# A nanobody against an ASCH domain, variant by variant

Our target was an ASCH domain-containing protein from Alphaproteobacteria. Its site combined a stretch of beta strand with neighbouring loops and helices. All structures and binding outcomes here were computed, and none was measured in an assay.

The target: MTADTDNSSKLDWQSLQRFSFGNSPALADELLDLVLKGKKTGTCWSVRDGQLTEIGQRSVVCDGKGVPRAIIETVSLEQRPFDQVGEAFAHSEGEGDLSLEYWRRAHRSYFEETGGFEPAMMLWCETFRLVAILDQPLAL

The starting nanobody: QLQLVESGGGLVQAGGSMRLSCAASGTISISPMGWHRQAPGKQRELVAKIIGGATYYDDSVKGRFTISRDNTKNTVYLQMNSLKVEDTAVYYCAAGPLKSLGRLYWGQGTQVTVSS

Predicted starting complex, target first:
Amino acid sequence: MTADTDNSSKLDWQSLQRFSFGNSPALADELLDLVLKGKKTGTCWSVRDGQLTEIGQRSVVCDGKGVPRAIIETVSLEQRPFDQVGEAFAHSEGEGDLSLEYWRRAHRSYFEETGGFEPAMMLWCETFRLVAILDQPLAL
Amino acid sequence: QLQLVESGGGLVQAGGSMRLSCAASGTISISPMGWHRQAPGKQRELVAKIIGGATYYDDSVKGRFTISRDNTKNTVYLQMNSLKVEDTAVYYCAAGPLKSLGRLYWGQGTQVTVSS
Repeated sequence: MTADTDNSSKLDWQSLQRFSFGNSPALADELLDLVLKGKKTGTCWSVRDGQLTEIGQRSVVCDGKGVPRAIIETVSLEQRPFDQVGEAFAHSEGEGDLSLEYWRRAHRSYFEETGGFEPAMMLWCETFRLVAILDQPLAL
Repeated sequence: QLQLVESGGGLVQAGGSMRLSCAASGTISISPMGWHRQAPGKQRELVAKIIGGATYYDDSVKGRFTISRDNTKNTVYLQMNSLKVEDTAVYYCAAGPLKSLGRLYWGQGTQVTVSS
């Protein structure tokens, strides 16, 4: 299912907070592409970085150049230890072969690189839905 | 909801100084914060960040720019001294996991123009 038909007159997206996924322009482009293709409906981050959204919040997702591309809405938000993230959530992140094994390997690498990794480290785990794609052709 | 509001930009002569402010409201009191900039035709690049008490600066601004934070107001500052024409850019406040995965929130940006 795609979220490609929201009427822009229903959304004042310019007042919504803007964000980019990940920690680099390249990762922002890659993860946004997964969202636009419907493969990514989840994301996570360390609880040490704070609660970055709340259920019902709409946000603008930007590409690696900072250009707004999509609107998402937070559907669920819960804390889980890294080692207790399940297959369903790993699948929702849309990365690699969608497996829990791939997810654990990739995310361990990211956390080791940037802030230290522990299997019991607490993660915020968010699921979201795509509300609109902002690059829809104008009705001219 | 989270909001980031930059202020302090404008026109300044080369060699001058300017201070940018970014006020954060909402539930981000423990999020890392920083400044990025984007010159015409270039990619947005990290200028400075502050995580807790630790700071980082891009090599192009070391010794000239200072980032600081007022935790009681959830406000981050960028003091820019000895400004050069090549510092001309839109400066964006950023909040969130600046080193790790997650959401990196952006302000609307403030223009800094350095004239010779």

Residues were numbered sequentially along each chain, without an antibody numbering scheme. At the start, the binder's G102 and L104 in the CDR3 loop, along with framework W106, paired backbone to backbone with target G22, S20 and R18, respectively. Each variant was built on the best design so far, the parent sequence, and compared with it.

## The CDR3 strand and neighbouring loops

With the parent sequence as the baseline, S31N+G52R+L104P sharply lowered predicted affinity. Binder S31 had grazed target D49, G52 had no stable partner, and the variant could not be placed reliably. Proline lacks an amide hydrogen, so it may have broken the pairing of position 104 with target S20, although the replacements were not tested separately.

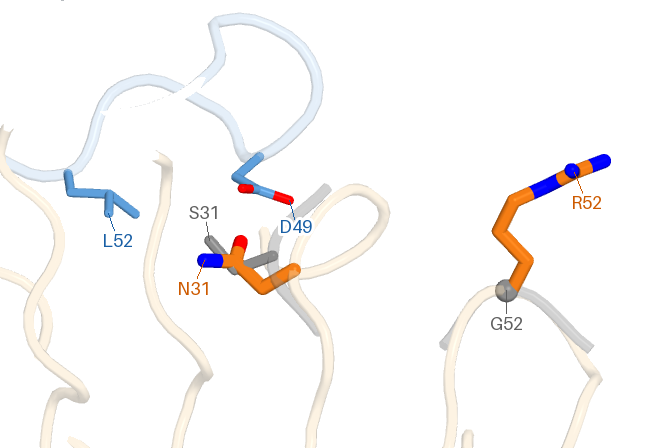
G52R+S31N laid onto the parent pose near target D49 and L52, with old side chains gray, new ones orange and target residues blue. The close-ups each come from a single predicted structure, whose polar contacts are dashed; some don't hold up in repeat predictions, and the text doesn't count them.

With R103Y+Y105Q introduced, computed affinity fell steeply, and no trustworthy pose emerged. Binder R103 had formed a salt bridge with target E126, while binder Y105 had rested against target Q17, F19 and L52. Losing the charge at one position, the ring at the other, or both could explain the fall.

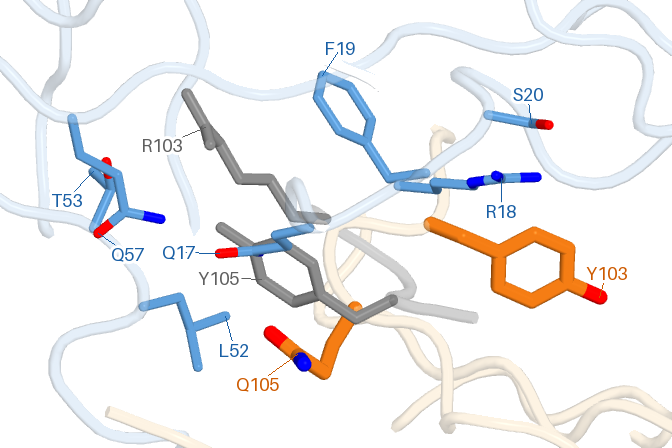
R103Y+Y105Q with target Q17, F19, L52 and Q57.

Put simply, I30R+S100I+R103I was predicted to make the binder stick far less tightly. Binder I30 and S100 had made only glancing contacts, including with target D49. No clear pose remained to inspect, but isoleucine at 103 could not have supplied the salt bridge, making it a plausible cause.

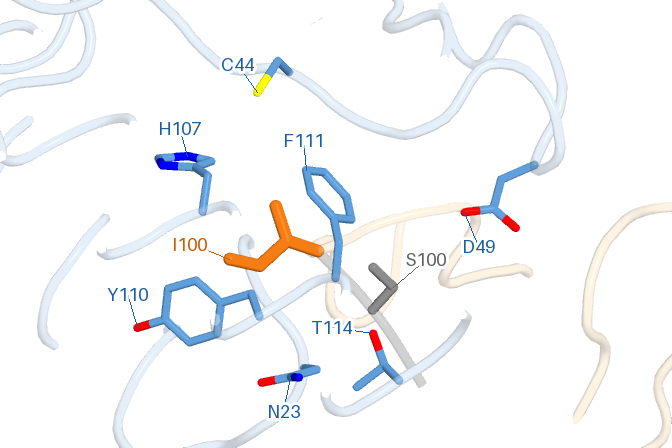
S100I laid onto the parent pose among target N23, D49, F111 and T114.

In silico, the affinity of R103K+L104G declined greatly relative to the parent sequence, and its placement became uncertain. Lysine kept the charge but lacked the flat guanidinium of arginine, which had hydrogen-bonded to target S59 and T74. Glycine may also have loosened the binder's strand opposite target S20. Positive charge alone did not preserve this interface.

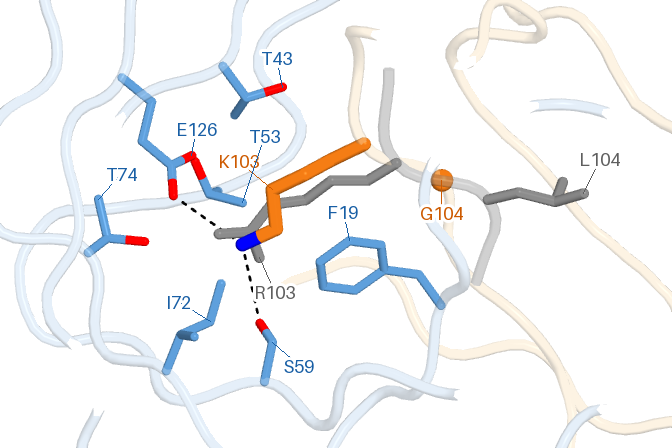
R103K+L104G with target F19, S59, T74 and E126.

For the binder carrying S31K+L101V+Y105H, modelled association was strongly disfavored, with no dependable pose. Binder L101 had leaned on target H107 and Y110, which the shorter valine might have reached less well. Histidine at 105 offered a smaller, more polar ring to target F19 and L52. The starting design remained the parent sequence.

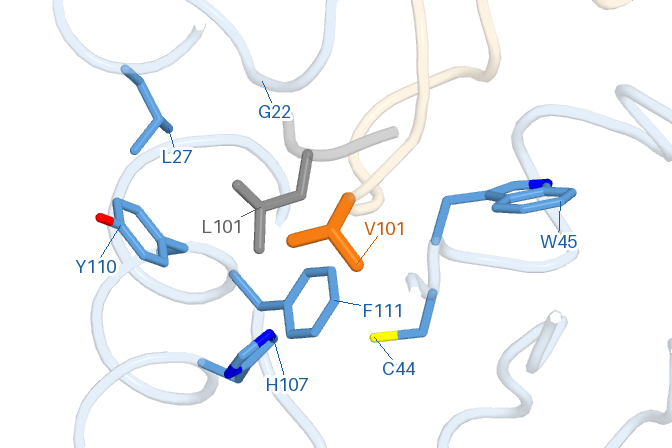
L101V laid onto the parent pose near target W45, H107 and Y110.

## The CDR3 bend near target W45 and D49

The computed verdict on P97N+G102S was improved binding, and this variant became the parent sequence. Binder P97 had rested against target D49 and L52; asparagine now offered D49 a hydrogen bond, which proline could not donate. Binder S102 kept the backbone pairing with target G22 and added contact with target W45.

The pose also shifted. Binder framework residues Q43 and R44 reached target K65, while binder K99 lost target T114 and binder R103 lost target T53 and S59. Either replacement, or the rearrangement as a whole, could have produced the gain.

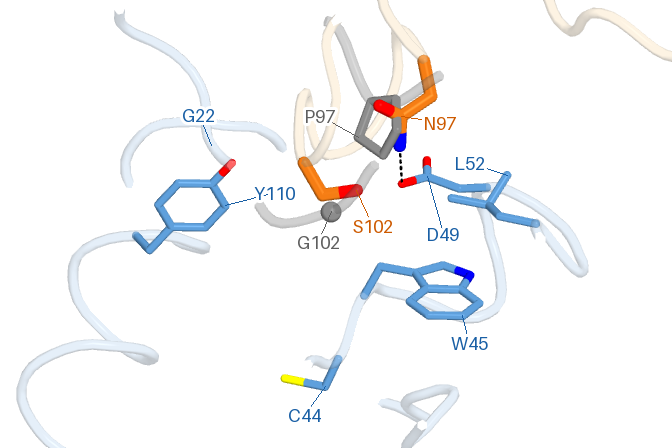
P97N+G102S with target G22, W45, D49 and L52.

Against that new baseline, L101I+S102T+Y105F raised predicted affinity, and all three replacements were carried forward. Binder position 101 kept a backbone hydrogen bond to target Y110. Threonine at 102, with its extra methyl group, touched target Y110 as well as W45. Phenylalanine at 105 met target L52 in addition to Q17 and F19, which tyrosine had contacted in the parent sequence. Fuller nonpolar packing was a reasonable explanation.

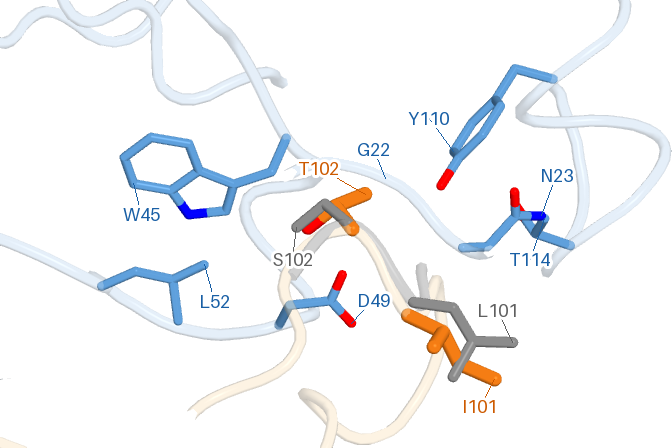
S102T+L101I with target G22, W45 and Y110.

With L98F+T102G+L104P introduced, modelled affinity dropped sharply, leaving the pose unresolved. Binder L98 had only brushed target D49. Glycine at 102 had been compatible with the starting pose, but it removed the side chain lying against target W45 and Y110. Proline at 104 again probably disturbed the strand pairing.

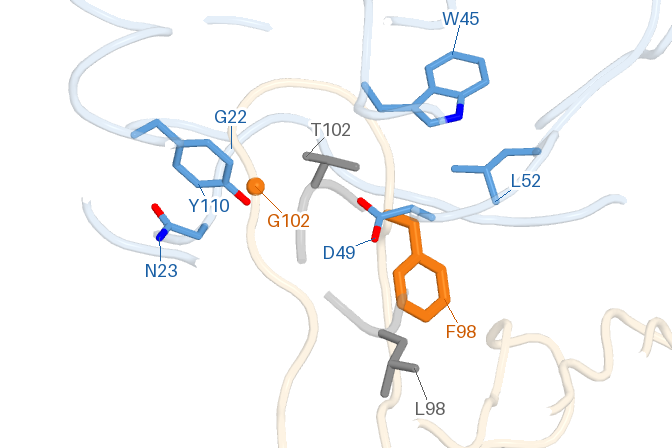
T102G+L98F with target W45, D49 and Y110.

In plain terms, S100Q+I101L+L104G was expected to make the binder hold on much more weakly. Binder S100 had hydrogen-bonded to target D49 through both backbone and side chain, an arrangement the longer glutamine might not have fitted. Glycine at 104 may have added unwanted flexibility. Without a reliable pose, both ideas remained inferences.

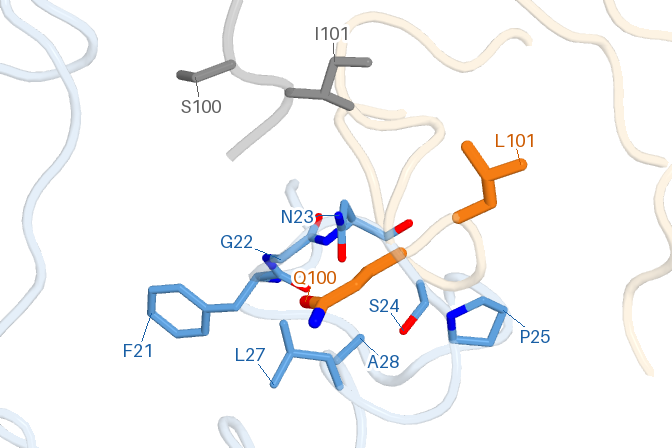
S100Q+I101L laid onto the parent pose near target F21, G22 and N23.

## CDR3 along target S20 and G22

In silico, affinity for K99S+L104P fell far below that of the parent sequence, and no convincing complex formed. Binder K99 had bonded to target D49 through its backbone, which serine could in principle also do. Suspicion therefore rested more on proline opposite target S20.

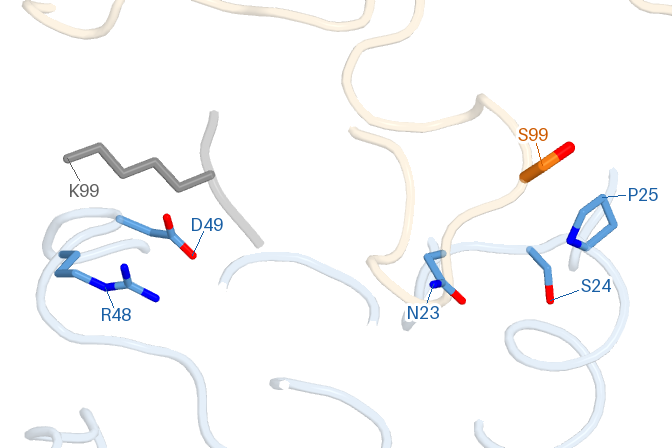
K99S laid onto the parent pose near target N23, R48 and D49.

For the binder carrying I28Y+K99L+R103L, predicted association was heavily disfavored, and its position was uncertain. Binder I28, in CDR1, had sat against target L52, where tyrosine might have been too bulky. Leucine at 103 could offer nonpolar surface to target F19 and L52, but no charge for target E126.

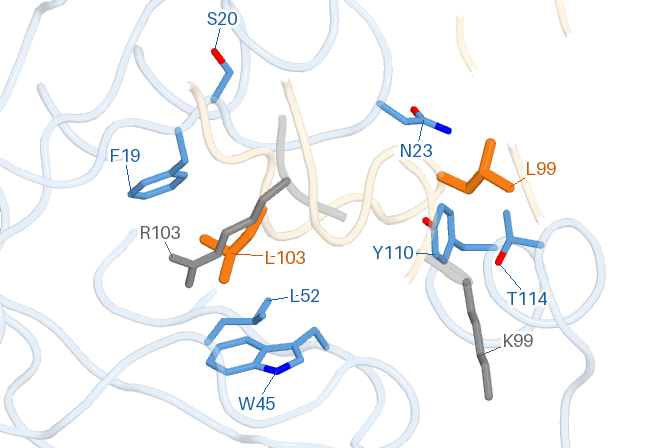
R103L+K99L with target F19, N23 and L52.

The modelled verdict on T102D+L104K was greatly reduced binding, without a credible pose. Aspartate would have put a negative charge where binder T102 had nestled against target W45 and Y110, and shielding that charge from water was probably costly. Binder L104 had engaged the target through its backbone, so the contacts did not explain what lysine contributed.

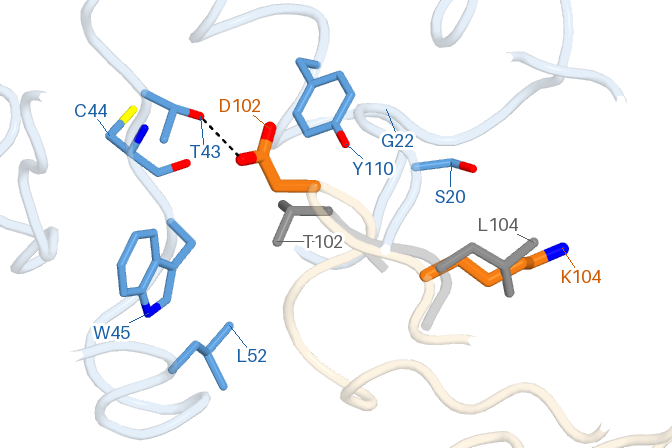
T102D+L104K with target S20, G22, W45 and Y110.

Compared with the parent sequence, I101Y+R103Y+L104S lowered computed affinity by a wide margin. The variant had no well-defined pose. It added bulk where the binder's backbone had met target Y110, removed the partner of target E126, and placed a weaker strand former opposite target S20. Any of these could have mattered.

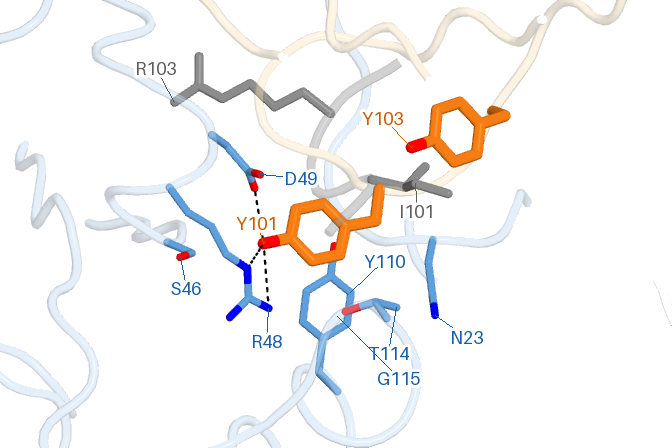
I101Y+R103Y with target N23, D49, Y110 and T114.

## The start of CDR3 near target R48 and D49

With L98N+I101L introduced, predicted affinity rose substantially, and this variant became the parent sequence. Binder N98 only skimmed target R48 and D49, and the restored L101 kept the backbone bond to target Y110. The new hydrogen bonds appeared in between, from the backbone of binder S100 to target Y110 and T114. Perhaps asparagine suited the charged surroundings better than leucine, or the pair let the loop settle against the helix. Neither replacement could be credited alone.

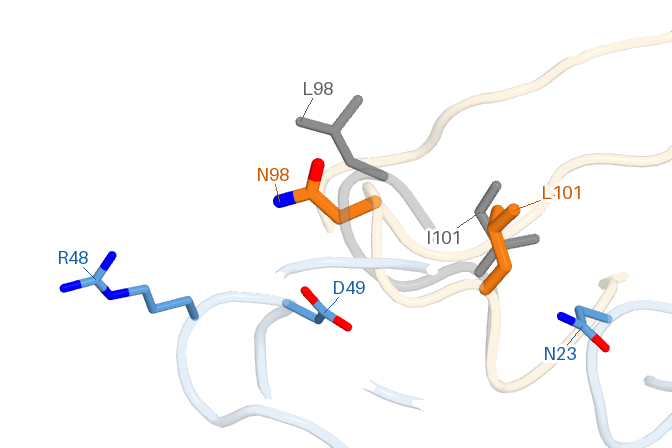
L98N+I101L with target N23, R48 and D49.

Put simply, I28V+N97W+N98Q was predicted to make the binder stick much less tightly. The shorter binder V28 lost target L52, and binder Q98 had no lasting contact. Tryptophan at 97 lay against target D49 and L52 but gave up the hydrogen bond to D49. Binder S100 lost its bonds to target Y110 and T114, and a new backbone bond from binder T102 to target Y110 apparently did not compensate.

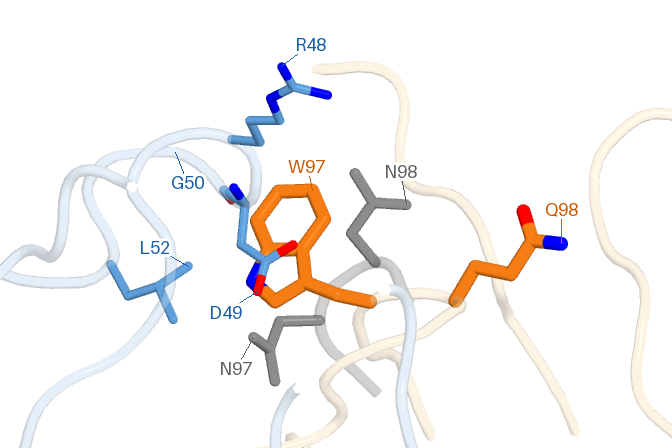
N97W+N98Q with target R48, D49 and L52.

## The interface as a whole

The best design overall was the L98N+I101L variant, which differed from the start by P97N+L98N+G102T+Y105F. Its predicted binding was far better than that of the starting nanobody, and its interface was modelled with confidence.

Its sequence: QLQLVESGGGLVQAGGSMRLSCAASGTISISPMGWHRQAPGKQRELVAKIIGGATYYDDSVKGRFTISRDNTKNTVYLQMNSLKVEDTAVYYCAAGNNKSLTRLFWGQGTQVTVSS

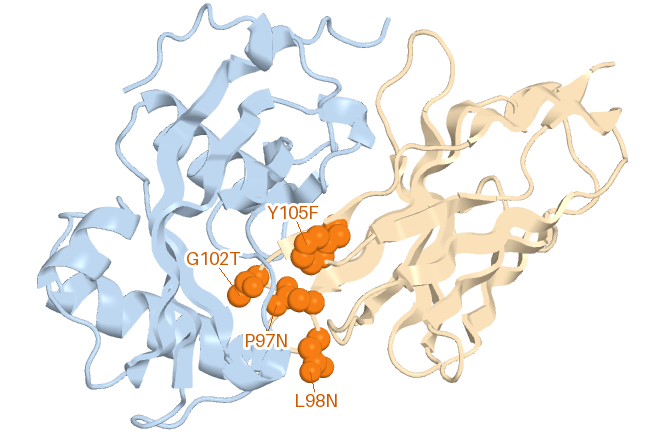
The whole final complex, with the target pale blue, the binder pale orange and side chains that differ from the start as orange spheres.

So what did this target want? The predictions favored a binder strand whose positions 102, 104 and 106 paired with target G22, S20 and R18. Along it, they favored a small, uncharged threonine at 102 against target W45 and Y110, arginine at 103 for target E126, and leucine at 104. Aromatic rings at binder 105 and 106 covered target F19 and its neighbours.

Before that strand, the predictions favored compact polar side chains: binder N97 and S100 hydrogen-bonded to target D49, with N98 alongside, while the backbone of S100 and L101 engaged the helix carrying target Y110. At the edges, binder I28 met target L52, and binder Q43 and R44 met target K65.

The disfavored variants carried proline, glycine or polar residues at binder 104, anything tried in place of R103, aspartate at 102, glutamine or histidine at 105, or larger side chains at 97 and 100. Because every replacement came with others, these were warnings drawn from combinations, and they recurred most often at binder R103 and L104.